# Substitutions in a nanobody designed against FlgN

The target is the flagellar protein FlgN from Solirubrobacterales, possibly a single domain of it.

Target sequence: MTVALAAVGPAESTLGPAVIAHLDAQLESARRLLDIVLRQGAAIRRQDVDEVLSRMTDLQGEMEHRGGLELRRTELLTDAGAQLSVAGHAITLDAMTTLLAPHEAAAARQRSAELRGLLGEIGREHAINRALMRQELAFLDHLTRLMSGTADLGYRPPVERPGEGMRVSAPASAHRLLDLEA

The site is mostly helical and mixes nonpolar, polar and charged side chains. The binder is a 124-residue nanobody that begins without a reliable predicted pose.

Starting nanobody: QVQLQESGGGLVQAGGSLKLSCTASGLTSSISVMGWFRQIARKKREFVASISLSSGRTNYLDSVKGRFIISRDDAKNTLYLQMNSLKPEDTAVYYCAAAFDPLSWWFLDDADYWGQGTQVTVSS

Backbone model:
Amino acid sequence: MTVALAAVGPAESTLGPAVIAHLDAQLESARRLLDIVLRQGAAIRRQDVDEVLSRMTDLQGEMEHRGGLELRRTELLTDAGAQLSVAGHAITLDAMTTLLAPHEAAAARQRSAELRGLLGEIGREHAINRALMRQELAFLDHLTRLMSGTADLGYRPPVERPGEGMRVSAPASAHRLLDLEA
Amino acid sequence: QVQLQESGGGLVQAGGSLKLSCTASGLTSSISVMGWFRQIARKKREFVASISLSSGRTNYLDSVKGRFIISRDDAKNTLYLQMNSLKPEDTAVYYCAAAFDPLSWWFLDDADYWGQGTQVTVSS
Repeated sequence: MTVALAAVGPAESTLGPAVIAHLDAQLESARRLLDIVLRQGAAIRRQDVDEVLSRMTDLQGEMEHRGGLELRRTELLTDAGAQLSVAGHAITLDAMTTLLAPHEAAAARQRSAELRGLLGEIGREHAINRALMRQELAFLDHLTRLMSGTADLGYRPPVERPGEGMRVSAPASAHRLLDLEA
Repeated sequence: QVQLQESGGGLVQAGGSLKLSCTASGLTSSISVMGWFRQIARKKREFVASISLSSGRTNYLDSVKGRFIISRDDAKNTLYLQMNSLKPEDTAVYYCAAAFDPLSWWFLDDADYWGQGTQVTVSS
């Protein structure tokens, strides 16, 4: 061993535990996100508006927390990059594990795989929730137009369709009737 | 009804800079994040940069980190993207976006409101 190799400091001995602690924090955050998203989905299906809004607040809070986790991840990758003489953003899991003890490398891979699965599930469930909410809003908007059109409607043949100015503004029933008008 | 209007796109030589602007009207307190996406012809739009309206925390696509800077002028309701050291691969239509829910950015690459887009072309 040369003097240059011996200059590699104690940072190696602490990186493994720090990586594992970070992955555990990521997993705990992902589990909370999944719970929030699943509860929100149930609330949407029950049309429990108050619970939907509460879960949106929880989601925003967890996403702010995850911003801090991303800063911590960047710190760890920068440390690993310095030890491997590459940019932190280029560090792969394989490269990171070369700096870890064998049991830490195995633990990191297992946790990373679990995290990937959770984030995928969260994304799928969140996409479903957004689709459900968009479907409900579109349905309510459609009913509003039918009720407004019914109010304007005459079964009488010469009924002039009110075409003035309202064609594009989802002249929501409020707009037409309330603006009549919305 | 949130409306977003981009400006500042154009043609620039590689290595040059552009500053994109997005003027927002109708923003409500329920909008939690704004940012920029870009779309290369016939490809899926990709996230470029975001800023949280509550915390000011920024996030960037890895390939633009260090070259692009997102910022905001609250008094003017205007979002900016300073684009430095431009490369031909940055050529795209750039869209301003806003969302109620930041999860859309992280998992769905999607937003609730979009601008019309502004073309950025970087020639070699």

Every structure and binding outcome here is predicted, not measured. Residues are numbered sequentially along each chain, not by an antibody scheme. All substitutions are in the nanobody, and each design is compared with the parent, the best design so far.

## Leu108Ala

Leu108 is in CDR3, the third binding loop, and has no assignable contacts. Does trimming it to alanine raise, lower or preserve predicted binding?

Result: Lowers it. The pose stays uncertain, so contacts offer no explanation.

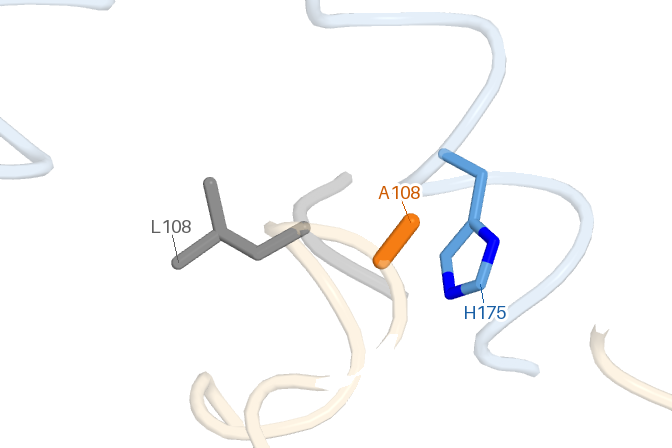
Leu108Ala near target His175, with the old side chain gray, the new one orange and target residues blue, as in all close-ups. Each close-up shows one of several predicted models, with close polar atoms joined by dashes; only those that persist from model to model count as bonds in the text.

## Asp101Pro

Asp101, also in CDR3, has no known partner yet. Is predicted binding lower or higher with proline here?

Result: Lower. Proline removes a charge and restricts the backbone, but without a dependable pose neither can be blamed.

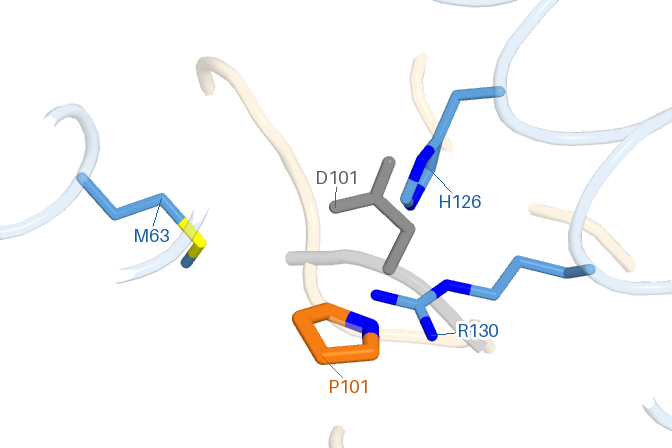
Asp101Pro with target Met63, His126 and Arg130.

## Leu103Arg

The contacts of CDR3 Leu103 are likewise unknown. Would arginine make a stronger or weaker predicted binder?

Result: Weaker. Exchanging a nonpolar side chain for a positive one leaves the pose unresolved.

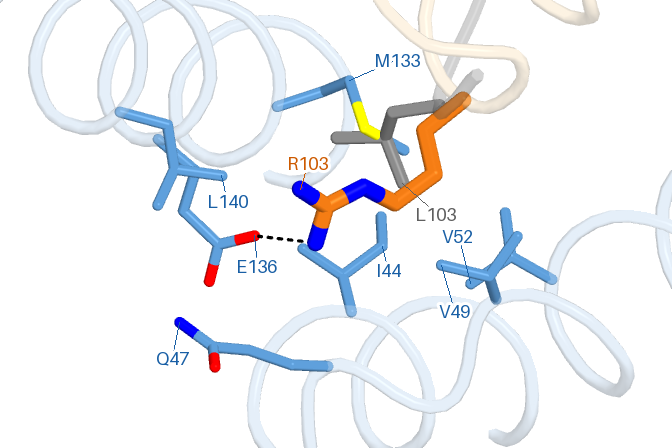
Leu103Arg with target residues including Ile44, Val49 and Glu136.

## Asp101Tyr

How does replacing the still unplaced Asp101 with an aromatic ring affect predicted binding?

Result: Unfavourably. Again, no trustworthy pose emerges.

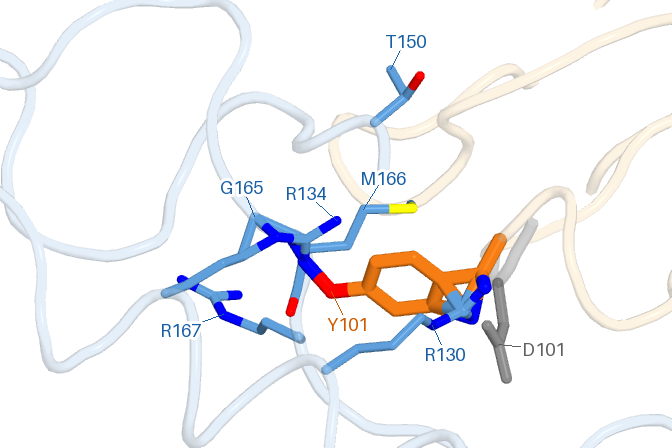
Asp101Tyr with target residues including Arg130, Arg134 and Arg167.

## Asp101Arg

Consider reversing the charge of Asp101. Does this raise, lower or preserve predicted binding?

Result: Lowers it, still without a clear pose. Aspartate outperforms three very different replacements, which tentatively suggests that its small, acidic side chain is useful.

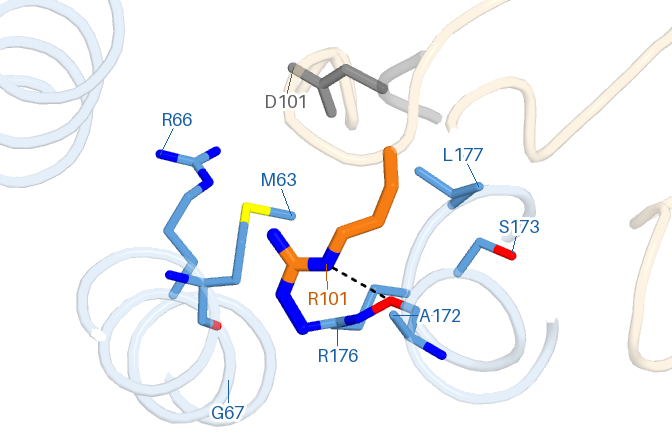
Asp101Arg with target residues including Met63, Arg66 and Arg176.

## Trp106Glu

Trp106 is a bulky CDR3 residue with no established contacts. Is predicted binding lower or higher with glutamate?

Result: Far higher, and this design becomes the parent. A credible pose appears, with Glu106 against target Met63. That contact alone does not explain the gain; perhaps the smaller, acidic residue lets the loop settle on a site bordered by arginines.

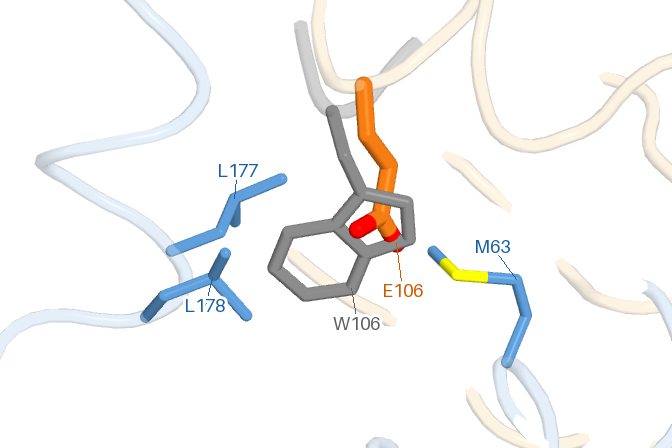
Trp106Glu with target Met63, Leu177 and Leu178.

## Ser30Ala and Glu106Gln

Ser30 in CDR1 makes no consistent target contact, while Glu106 rests on target Met63. Would alanine and glutamine, respectively, make a stronger or weaker predicted binder?

Result: Weaker. Ala30 still has no partner and Gln106 keeps Met63, but binder Leu103 loses target Leu33. The missing charge may matter, although the two substitutions cannot be separated.

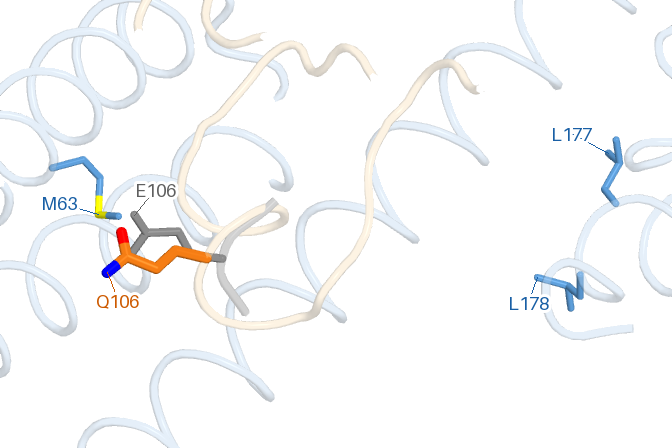
Glu106Gln with target Met63, Leu177 and Leu178.

## Ser52Leu

Ser52 in CDR2 hydrogen-bonds to target Glu64. What effect does leucine have on predicted binding?

Result: Essentially none, and the parent stays. Leu52 only grazes Glu64, so the hydrogen bond appears dispensable.

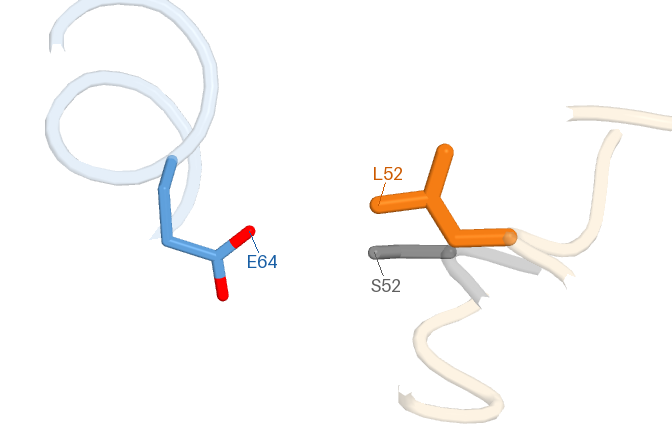
Ser52Leu with target Glu64.

## Ala99Gly and Asp110Glu

In CDR3, Ala99 has no lasting contact, while Asp110 lies against target Arg130 and forms a salt bridge with it. Does this pair of substitutions raise, lower or preserve predicted binding?

Result: Raises it, and both carry forward. Gly99 makes no steady contact, but Glu110 bridges to both Arg130 and Arg134. As the pose shifts, binder Phe100 gains packing on target Met56 and a backbone hydrogen bond to Gln60. Binder Asp101 packs on target His126, while binder Ser104 loses its backbone bond to that histidine. Glutamate's reach and glycine's flexibility could each contribute.

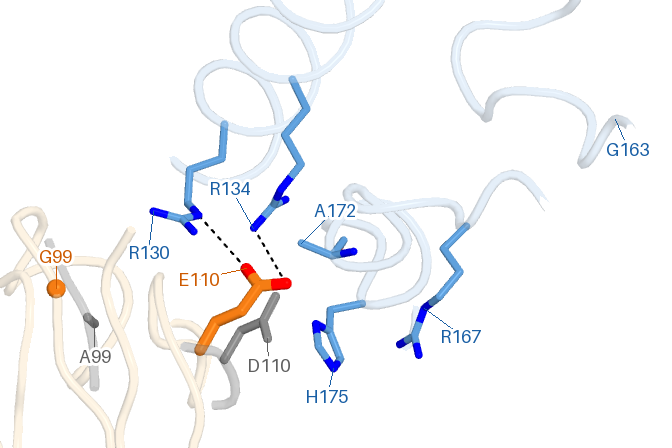
Ala99Gly and Asp110Glu with target residues including Arg130 and Arg134.

## Arg57Ile

Arg57 in CDR2 sits against target Gly67. Is predicted binding lower or higher with isoleucine?

Result: Neither; it is about the same, so Arg57 stays. Ile57 also covers Gly67, and a shift brings binder Ser32 onto target Gln60. This contact seems not to need a charge.

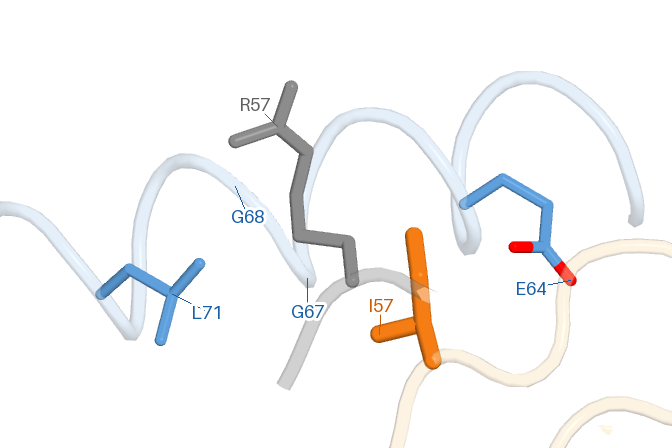
Arg57Ile with target Glu64, Gly67, Gly68 and Leu71.

## Phe100His

Phe100 in CDR3 packs on target Met56, and its backbone bonds to Gln60. Would histidine make a stronger or weaker predicted binder?

Result: Weaker. His100 only brushes Gln60. The pose moves: binder Leu108 gains target Gly123, but binder Asp101 loses its packing on Met56 and His126, and Pro102 loses Leu59. A smaller, more polar ring probably anchors the loop less well against methionine.

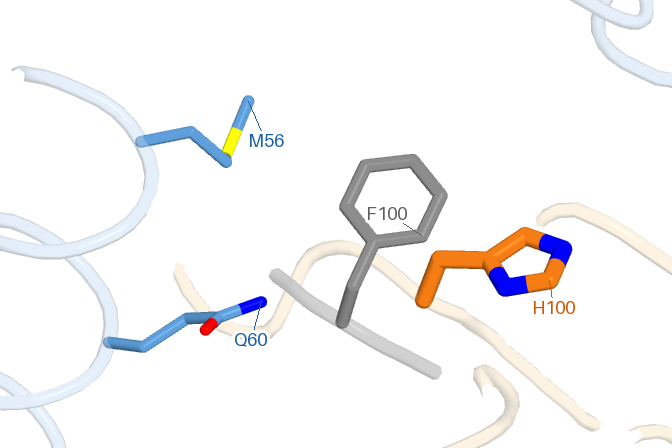
Phe100His with target Met56 and Gln60.

## Phe107Leu and Glu110Leu

In CDR3, Phe107 covers target Leu33, Leu119, Ile122 and Gly123, while Glu110 pairs with Arg130 and Arg134. How does leucine at both positions affect predicted binding?

Result: Unfavourably. Leu107 keeps only Ile122, and Leu110 scarcely reaches Arg130. In the altered pose, binder Leu108 gains Gly123, but Phe100 loses Met56 and its bond to Gln60, and Asp101 loses its packing on His126. Reduced nonpolar coverage and missing salt bridges are both plausible causes.

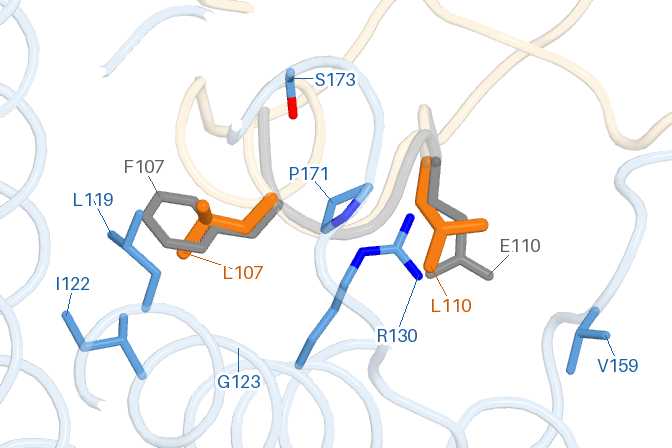
Phe107Leu and Glu110Leu with target residues including Leu119, Ile122 and Arg130.

## Ala111Ser

Ala111 in CDR3 makes only glancing contact with target Arg130. Does adding a hydroxyl raise, lower or preserve predicted binding?

Result: Lowers it sharply, and the pose becomes unreliable. So light a contact cannot explain this; alanine may instead support the loop's shape.

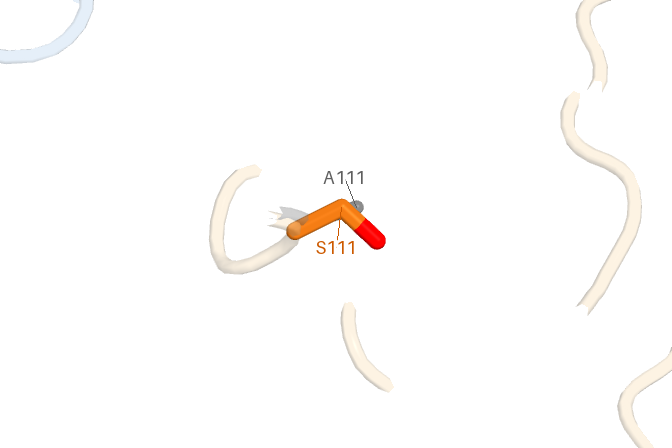
Ala111Ser laid onto the parent's pose, with no target residue close enough to draw.

## Ser52Asp and Ser104Asn

Ser52 hydrogen-bonds to target Glu64. Ser104 in CDR3 hydrogen-bonds to target His126 and Arg130 and also packs on that arginine. Is predicted binding lower or higher after both substitutions?

Result: Far lower, with no dependable pose. Asp52 could repel Glu64, and Asn104 could crowd its neighbours, but neither is tested alone.

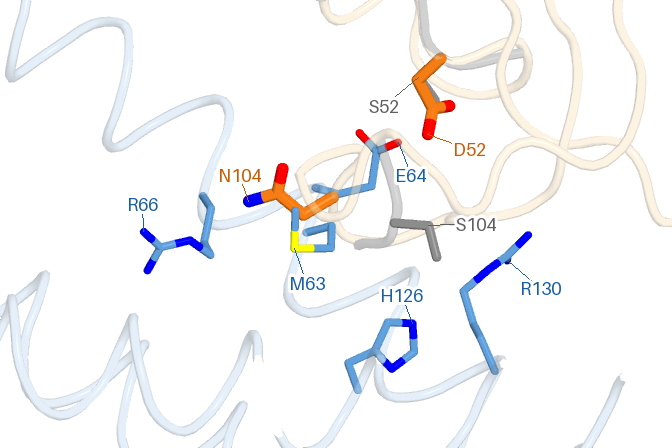
Ser52Asp and Ser104Asn laid onto the parent's pose, with target residues including Glu64, His126 and Arg130.

## Glu110Val

Glu110 forms salt bridges with target Arg130 and Arg134. Would valine make a stronger or weaker predicted binder?

Result: Much weaker. Val110 packs on Arg130 but cannot form either bridge. The pose shifts, binder Phe100 and Asp101 both leave target Met56, and Asp101 stops packing on His126. The acidic group probably helps position the whole loop.

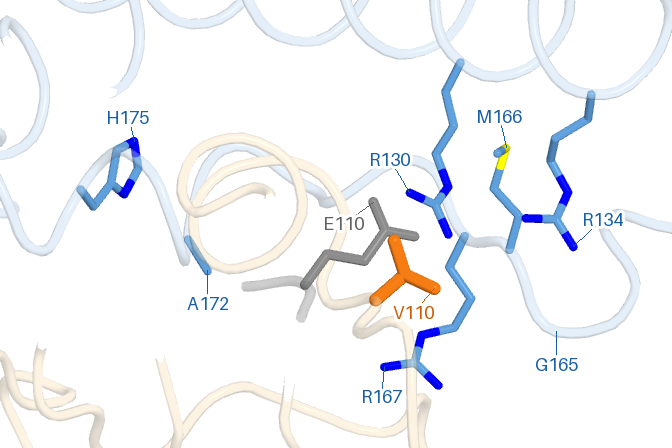
Glu110Val with target residues including Arg130 and Arg134.

## Leu103Ile

Leu103 nestles among target Leu33, Leu59, Met63, Ile122 and His126. What does its isomer, isoleucine, do to predicted binding?

Result: Binding suffers. Ile103 misses Ile122 and keeps the others. As the pose adjusts, binder Pro102 loses target Leu59 and Glu110 loses its bridge to Arg134. Branching closer to the backbone apparently fits less well, despite the same size.

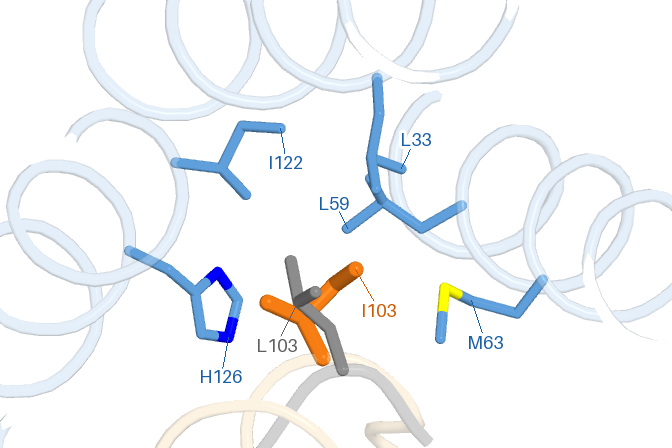
Leu103Ile with target Leu33, Leu59, Met63, Ile122 and His126.

## Phe107Ile

Phe107 spans target Leu33, Leu119, Ile122 and Gly123. Does isoleucine raise, lower or preserve predicted binding?

Result: Lowers it. Ile107 merely skims Leu119 and Gly123, though binder Leu108 picks up Gly123 in the shifted pose. As with leucine, the smaller side chain seems unable to match the ring's coverage.

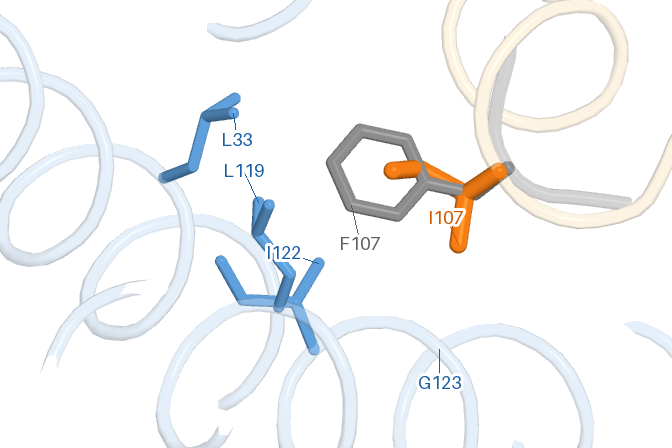
Phe107Ile with target Leu33, Leu119, Ile122 and Gly123.

## Ser52Leu alongside Gly99 and Glu110

Ser52 still hydrogen-bonds to target Glu64, but the parent has gained Gly99 and Glu110 since leucine was first tried. Is predicted binding lower or higher with Leu52?

Result: Higher, and the substitution is kept. Leu52 now packs on Glu64, and a shift brings binder Ser32 onto target Gln60. The CDR3 changes probably position leucine better, so a neutral substitution can become useful in another parent.

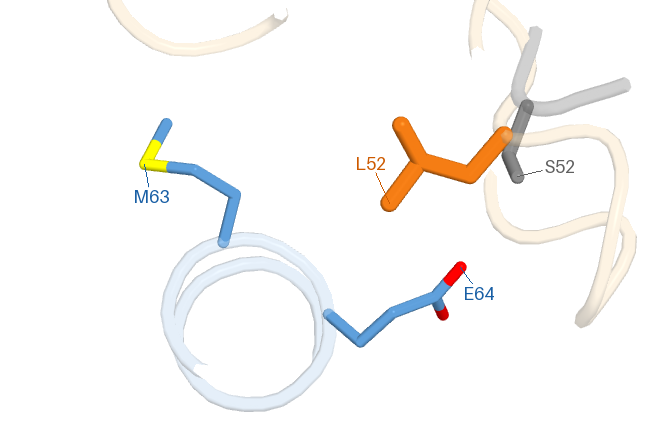
Ser52Leu with target Met63 and Glu64.

## The best design

The best design carries Ser52Leu, Ala99Gly, Trp106Glu and Asp110Glu. It is predicted to bind far better than the start, with moderate confidence in its interface.

Final nanobody: QVQLQESGGGLVQAGGSLKLSCTASGLTSSISVMGWFRQIARKKREFVASILLSSGRTNYLDSVKGRFIISRDDAKNTLYLQMNSLKPEDTAVYYCAAGFDPLSWEFLDEADYWGQGTQVTVSS

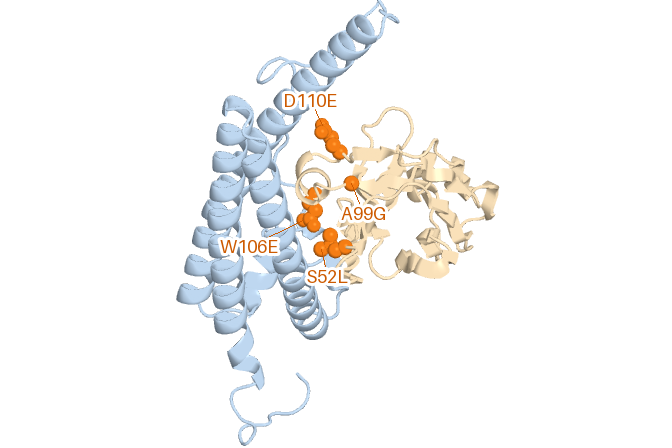
The final complex, with the target pale blue, the nanobody pale orange and the substituted side chains as orange spheres.

## What the predictions favour

CDR3 carries most of the modelled interface, and its nonpolar contacts depend on shape. The predictions favour phenylalanine at 100 against target Met56, leucine at 103 among Leu33, Leu59, Met63 and Ile122, and phenylalanine at 107 over Leu119, Ile122 and Gly123.

They also favour acidic residues facing the target's arginines. Binder Glu110 bridges Arg130 and Arg134, Asp101 and Asp112 pair with Arg130, and Asp109 pairs with Arg176, although 109 and 112 are untested. Glutamate suits position 106, beside target Met63 and Arg176.

In CDR2, leucine at 52 is favoured against target Glu64 once Gly99 and Glu110 are present, while position 57 accepts arginine or isoleucine.

The predictions argue against tryptophan at 106, nonpolar residues at 110, histidine at 100, isoleucine at 103 or 107, serine at 111, and Asp52 combined with Asn104.